Researcher: The target is GFA, a putative glutathione-dependent formaldehyde-activating enzyme from Betaproteobacteria, or possibly one domain of it: MLTGGCLCGAVRYRFTGTPSRVSYCHCSQCRRFTGAPVFAAALVARETLVVEGEPREYRSSRHGIRQFCGTCGSSLFFAFDTRADQIEILLGTLDDAADVVPTFHGFDAARIPWFDVKDDLPRHAAMP

The starting binder is a nanobody, numbered sequentially along its chain: EVQLVESGGGQVETGGSLRLSCQASGSIDEIDLMAWFRQRPGKEREFVATINIDDDFTTYGSSVKGRFTISRDNAKSTVYLQMNSLKPEDTAVYYCYAFLTYSESWGQGTQVTVSS

Here is the predicted structure of the unmutated complex.
């Protein structure tokens, strides 16, 4: 079981099970959502996630919904409304992220040139 | 499935302009975002521009910002790339791209050559 939450504690979560995907995304929307040079998240079954508190939502695209804490602004989740069974948890909001390790880079063609993680992971120009 | 067909490539002199078109067909109502990428000779494919289908929010790569404009028509089936103030380093194969929920489609590419 893994736990996490926003900076101020108004939104907390826990989840069980194994993420089906853990990845970096370098696209512009993801970078603006996090305020960091890269987005990193774990894709989990929504049924395994319990959230306490009420994050705010922003519809960032036709199907994409980004969730964040309305009090402190922490970016927490990303989901597609066409895939109600899945949700991405931003790795930076985990209490302990040591064993939740990305396995590839998405949208590497949009990567900021000065930000280059030193790894041997697969890098996809867009999505794999 | 979505199929993408680019057109409008060709040869132009430095300082000139070209307009690329990308026509999407198939399950186009599933498209979340469309984009242009390019591959310059001897280089990896790189990001050029994106457009969100629902609100037309656009983003650009730093090397093209201010010179290129991505847009789409009201039918939401064709996306354009207006390329102005072209430079020899803009010579590349330009690819249309569509992102669907957790899947993607690529066009076959159209060549743009900018002569000095």

Modeller: Every structure and binding effect here is computed rather than measured.

Researcher: How do you rate T101G, in CDR3, as a change to the binder?

Modeller: Beneficial, by prediction. With T101 the nanobody has no reliable placement on the target. With glycine it gains one, though G101 itself only grazes the target's F80. Dropping the branched side chain may give the loop room or flexibility to settle. This mutant becomes the current lead.

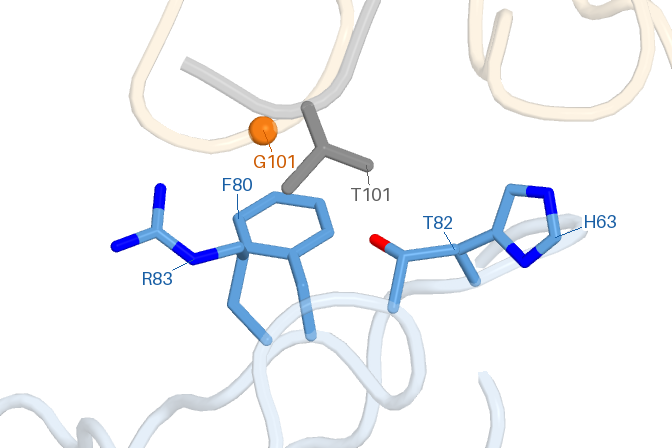
T101G near target H63, F80, T82 and R83, with the old side chain gray, the new one orange and target residues blue. Only one of the repeated predictions is pictured each time, with dashes for its possible hydrogen bonds; a bond that most other predictions lack is treated as absent in the text.

Researcher: Does L100F, next door, improve complementarity with the target?

Modeller: No, predicted binding worsens. L100 only brushes the target's T82, and with phenylalanine the binding mode becomes uncertain. So light a contact explains little, though a rigid ring may suit the loop less well. Leucine stays.

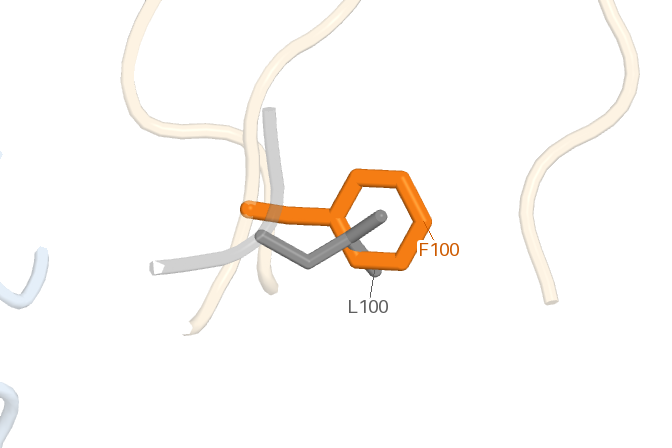
L100F, with no target residue close enough to be drawn.

Researcher: Would swapping the current lead for the F99L mutant give us a better binder?

Modeller: No, the prediction is a setback. F99, in CDR3, rests against the target's F80, F107 and M127, and with leucine there is no dependable pose. At this stage the binder may need the ring's reach across that hydrophobic patch, so the lead keeps F99.

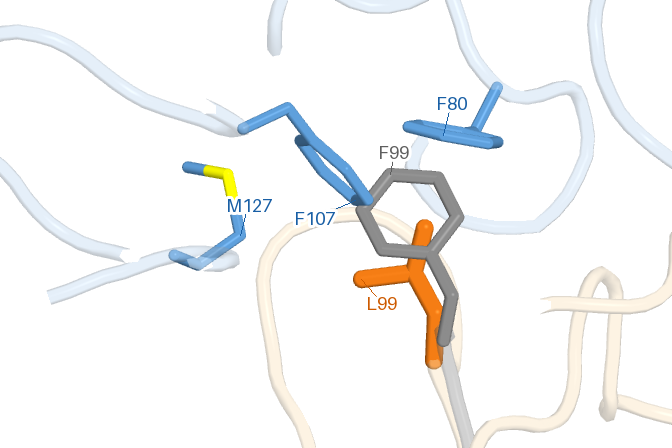
F99L with target F80, F107 and M127.

Researcher: How would you rate N52K, in CDR2?

Modeller: Neutral for binding, most likely. N52 has only a glancing contact with the target's Q29. The longer lysine lies against Q29 and hydrogen-bonds to the backbone of target S60. The cost of ordering a flexible, charged side chain may offset those gains. We keep asparagine.

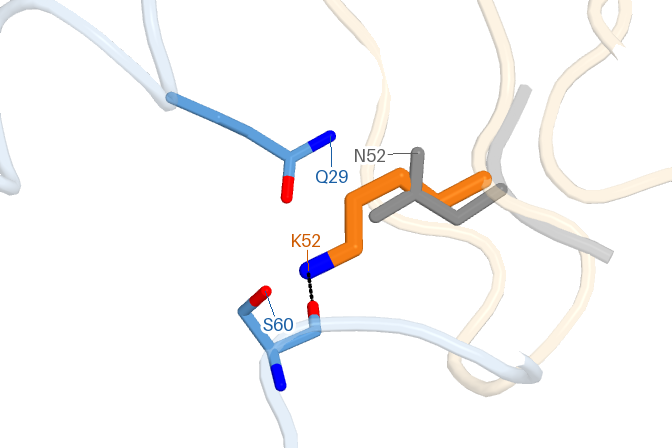
N52K with target Q29 and S60.

Researcher: Does G101W make for a better fit?

Modeller: No, predicted binding is far worse. Glycine's light touch on the target's F80 gives way to a complex with no clear arrangement. Threonine also fared worse than glycine here, which suggests little room for a side chain. G101 stays.

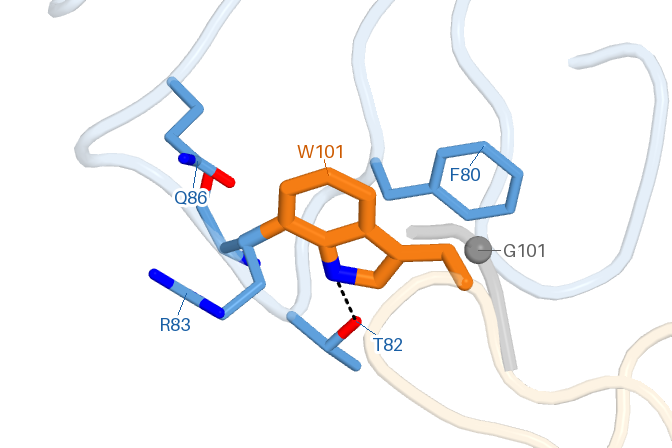
G101W with target F80, T82, R83 and Q86.

Researcher: Would we gain by moving to D32N, in CDR1?

Modeller: No, a large setback is predicted. D32 hydrogen-bonds to the target's S61 and to the backbone of R62 and H63 in the same loop. With asparagine the binder cannot be placed reliably. The shape is nearly the same, but an accepting oxygen becomes a donor group and the charge disappears, so the loop probably needs the carboxylate. We retain D32.

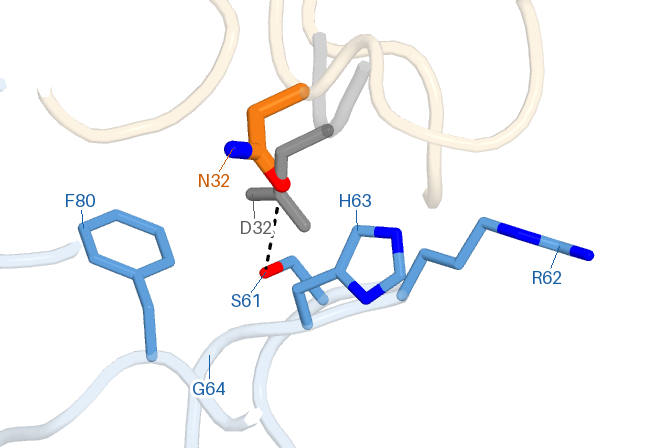
D32N with target S61, R62, H63, G64 and F80.

Researcher: What is your rating of Y102W, in CDR3?

Modeller: Beneficial, according to the prediction. Y102 lies against the target's L43, F80, R83 and Q86. Tryptophan keeps those contacts, extends to A79, I87 and E88, and hydrogen-bonds to E88. The larger ring seems to cover these strands better while offering an NH to the acid. Elsewhere, binder S103 gains a hydrogen bond to target R83, and binder D29 loses its backbone bond to target R62. This is now the lead.

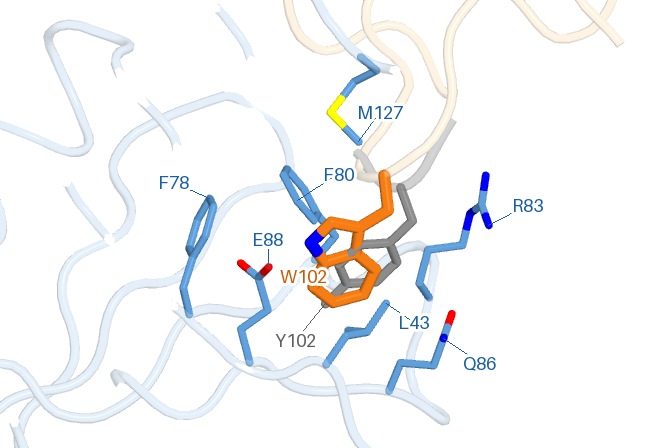
Y102W with target L43, F78, F80, R83, Q86, E88 and M127.

Researcher: Does E104W, further along CDR3, improve complementarity?

Modeller: No, modelled binding worsens. E104 sits against the target's M127 and hydrogen-bonds to its backbone. Tryptophan touches both M127 and P128 and bonds to the P128 backbone instead, but binder W102 loses its hydrogen bond to target E88. The added bulk may pull the loop out of position. We pass on it.

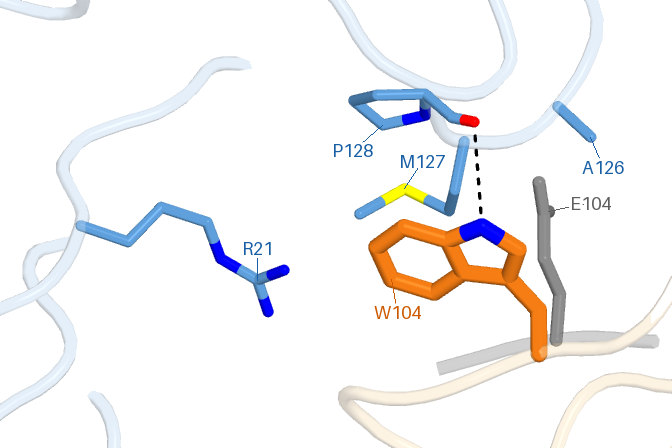
E104W with target R21, A126, M127 and P128.

Researcher: Would replacing the lead with E104G be a step forward?

Modeller: Yes, a predicted improvement. Glutamate's contacts with target M127 give way to a main-chain hydrogen bond between G104 and target P128. Binder Y97 now bonds to the M127 backbone, and framework residues F37 and R45 meet target A109 and A125, respectively. Binder I31 loses its backbone bond to target R62, and binder D54 its contact with S61. Removing the side chain may let the target's tail lie closer to the nanobody. G104 is carried forward.

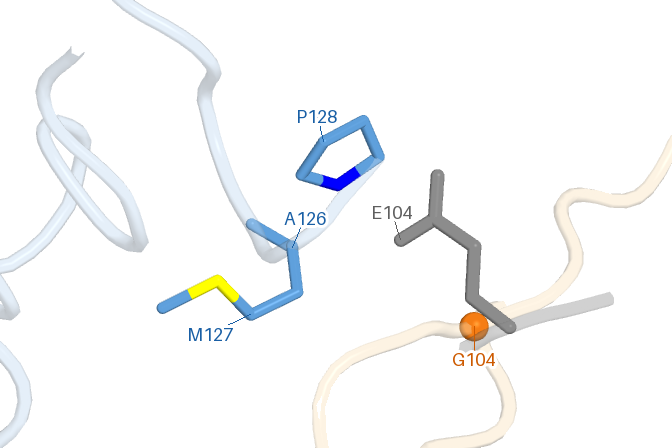
E104G with target A126, M127 and P128.

Researcher: How do you rate D32Q?

Modeller: Very harmful, in the prediction. Glutamine keeps the hydrogen bond to target S61 and leans on H63 and F80, but gives up aspartate's bonds to the R62 and H63 backbone. Binder D54 picks up a bond to the R62 backbone, while binder I53 loses contact with that residue. As with asparagine, a neutral amide seems a poor stand-in for the carboxylate. The lead is unchanged.

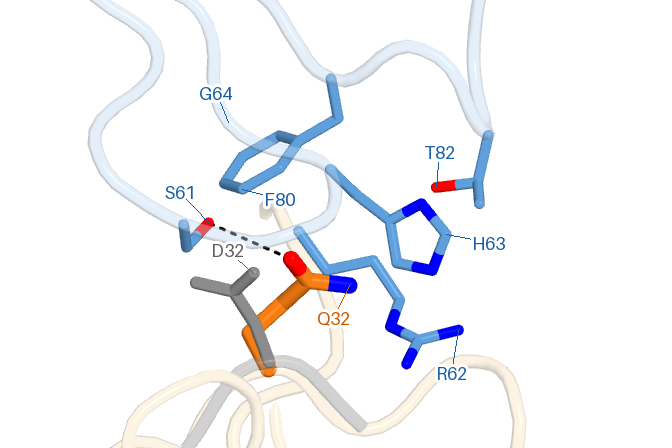
D32Q with target S61, R62, H63, G64, F80 and T82.

Researcher: Does L33M, in CDR1, fit the target better?

Modeller: Yes, predicted binding improves. L33 has no consistent contact, whereas methionine reaches the target's F107. Its unbranched, sulfur-containing chain is well suited to lying against an aromatic ring. Binder G104 loses its main-chain bond to target P128, so that bond appears dispensable. This mutant takes over as lead.

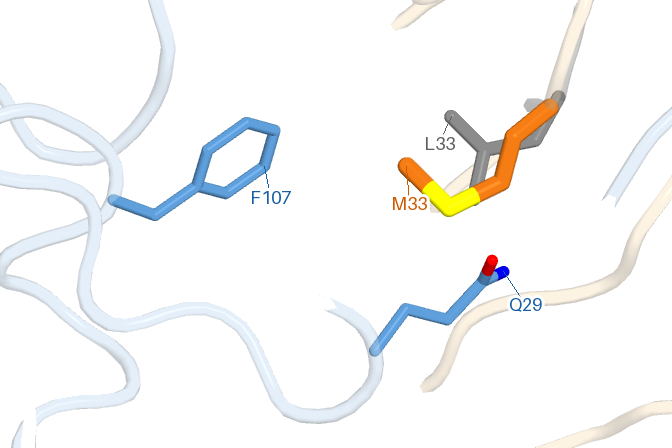
L33M with target Q29 and F107.

Researcher: Would a mutant combining D32L, Y97V, G101N and W102L improve on the current lead?

Modeller: No, it is a large predicted setback, with no trustworthy pose. In the lead, D32 bonds to the target loop from S61 to G64. Y97 touches target F107 and A126 and bonds to the M127 backbone. The backbones of G101 and W102 bond to target R83 and R21, respectively, and the W102 ring covers the strands around F80 and E88. The smaller aliphatic replacements at 97 and 102 and the leucine at 32 all lack side-chain hydrogen-bonding groups. Losing D32 might be enough by itself, but the blame cannot be divided. None is kept.

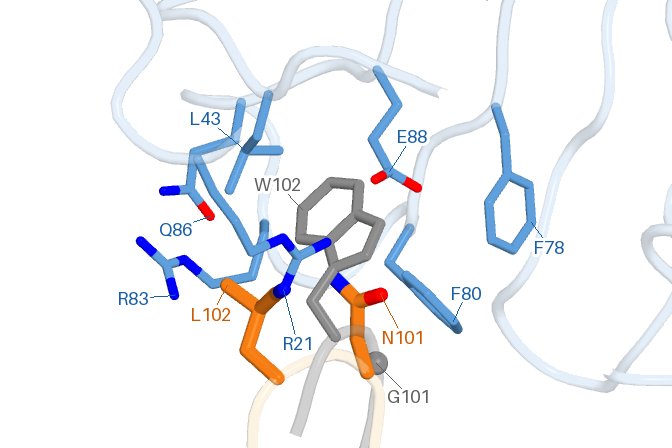
W102L and G101N with target R21, L43, F78, F80, R83, Q86 and E88.

Researcher: How does G101N rate on its own?

Modeller: Harmful to binding, most likely. Glycine's backbone bond to target R83 is replaced by asparagine resting on R83 and bonding to T82. Binder E30 gains contact with target T82, and W102 with target F78. However, binder D32 loses its bond to the target's G64 backbone, and framework F37 and F47 lose target F107 and A109, respectively. A side chain here may shift the whole binder, so glycine remains.

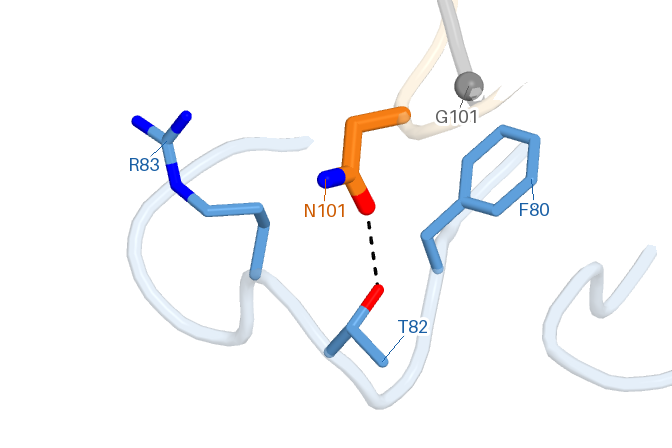
G101N with target F80, T82 and R83.

Researcher: Does F99R improve the match between the surfaces?

Modeller: No, binding is expected to worsen. Arginine keeps phenylalanine's contact with target F80 and bonds to S61, but leaves F107 and M127 and brings its positive charge close to target R66. Binder E30 gains a salt bridge with target R83, yet D32 loses its bonds to the target backbone from R62 to G64. Charge repulsion and that disturbed loop probably outweigh the gains. We do not adopt it.

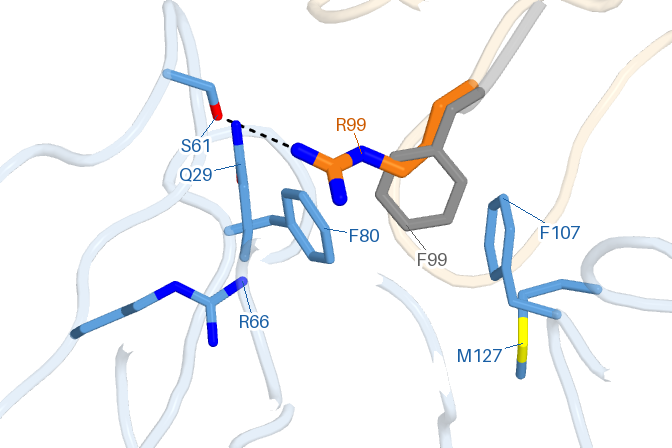
F99R with target Q29, S61, R66, F80, F107 and M127.

Researcher: Would we be better off with I31K, I53Y, Y97W and F99L together?

Modeller: No, the predicted setback is large. K31 skims target R62 and H63 as isoleucine did, and Y53 likewise keeps the contact with R62. W97 touches target F107, A126 and M127 but lacks tyrosine's bond to the M127 backbone. L99 retains only target F80. The binder also loses the bonds from G101 to R83 and from W102 to E88, along with the contact between R45 and A125. CDR3 seems less well seated, but no single substitution can be blamed. The lead stands.

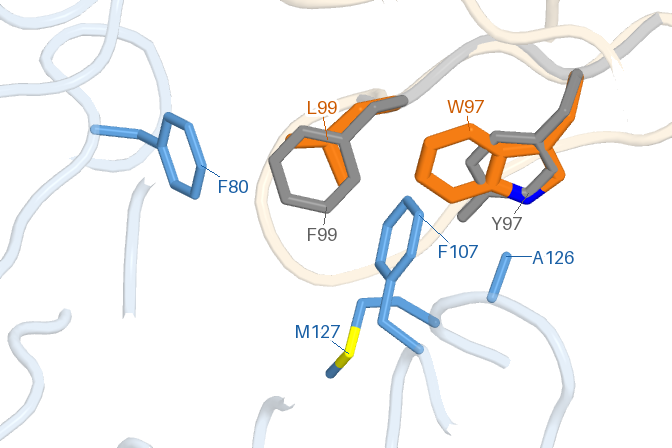
Y97W and F99L with target F80, F107, A126 and M127.

Researcher: How do you rate the combination of I28T, I53M, T58I and F99L?

Modeller: Beneficial, as modelled. In CDR1, I28 only grazed the target's R62, whereas T28 bonds to it through its own backbone. In CDR2, M53 keeps isoleucine's contact with R62, and position 58 has no lasting contact either way. L99 holds target M127 but lets go of F80 and F107. The backbones of binder D29 and I31 also gain bonds to R62, and binder E30 forms a salt bridge with target R83. Binder F47 loses target A110, T59 loses S28, and G101 loses its bond to R83.

A closer grip by CDR1 may explain the gain, though no one substitution can claim it. F99L hurt when made alone in an earlier lead, so it may simply be tolerated here. The whole set is carried forward.

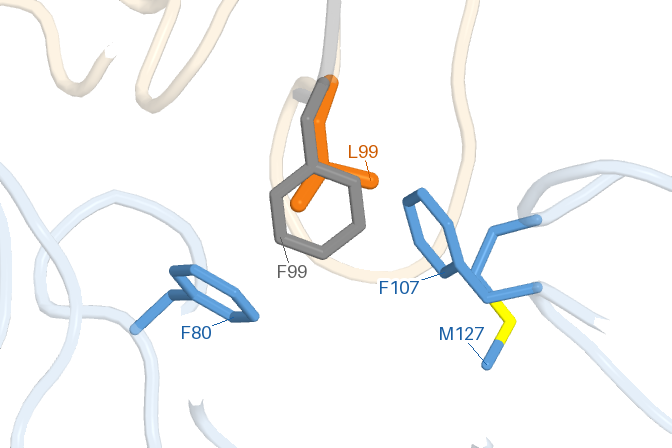
F99L with target F80, F107 and M127.

Researcher: Does D32K improve complementarity?

Modeller: No, predicted binding is far worse. D32 bonds to target S61 and the backbone from R62 to G64, and touches F80. With lysine, no convincing pose remains. A long, positive side chain is probably a poor match for a loop that offers hydrogen-bond donors and has arginines nearby. Aspartate stays.

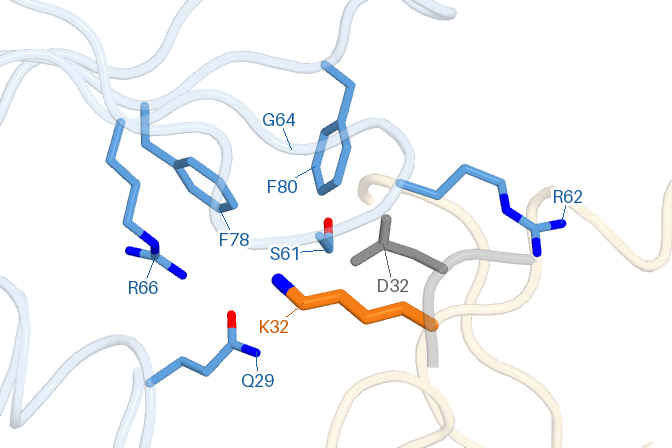
D32K with target Q29, S61, R62, G64, R66, F78 and F80.

Researcher: Would exchanging the lead for T59I, in CDR2, help?

Modeller: No, it is predicted to be a lateral move. T59 lightly brushes the target's S28, and isoleucine sits more fully against it. Extra hydrocarbon beside a small polar residue probably buys little. Threonine is kept.

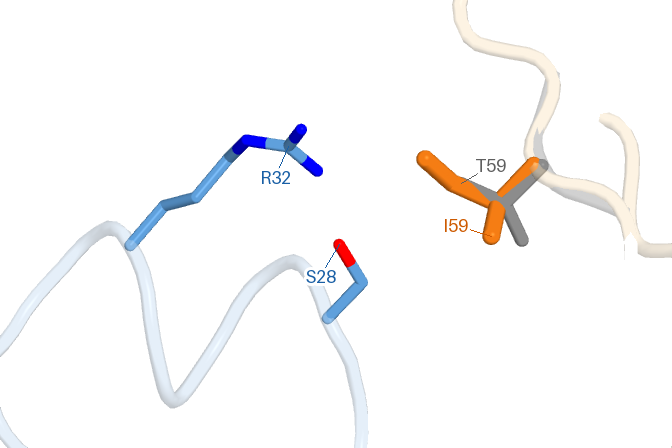
T59I with target S28 and R32.

Researcher: Which design comes out best overall?

Modeller: The one carrying I28T, L33M, I53M, T58I, F99L, T101G, Y102W and E104G. It is predicted to bind far better than the starting nanobody, with a confidently modelled interface. Its sequence is: EVQLVESGGGQVETGGSLRLSCQASGSTDEIDMMAWFRQRPGKEREFVATINMDDDFITYGSSVKGRFTISRDNAKSTVYLQMNSLKPEDTAVYYCYALLGWSGSWGQGTQVTVSS

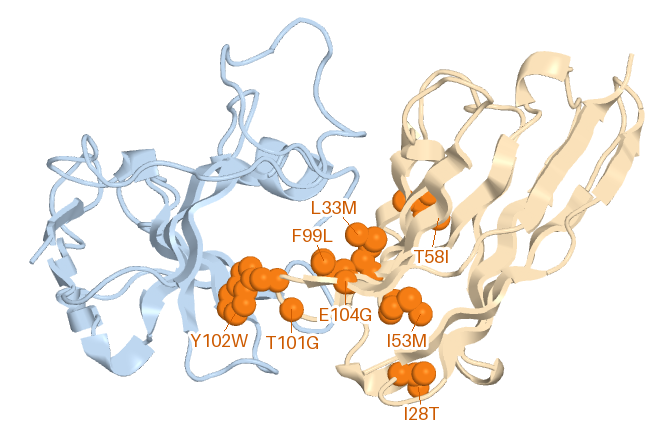
The whole final complex, with the target pale blue, the binder pale orange and side chains that differ from the start as orange spheres.

Researcher: What does this target want from a binder?

Modeller: The predictions favor a polar grip on the target loop from S60 to G64. Binder D32 is central, with a short carboxylate that no tested replacement matches. Around it, the CDR1 backbone and the acidic D54 engage target R62, while binder E30 pairs with target R83.

They also favor tryptophan at binder position 102, spread over target L43, F80 and the strand from Q86 to E88, with a hydrogen bond to E88. Glycine does best among the residues tried at 101 and 104, probably by giving CDR3 room to settle.

The target's F107, A109 and tail from A125 to M127 are best met by hydrophobic side chains. The binder supplies M33, framework F37, F47 and W106, and Y97, which also bonds to the M127 backbone. Position 99 takes phenylalanine or, in the final setting, leucine.

The predictions argue against amides or lysine at binder position 32, arginine at 99, and large aromatic rings at 100, 101 or 104. Added contacts alone, as at 52 and 59, bring no expected gain in binding.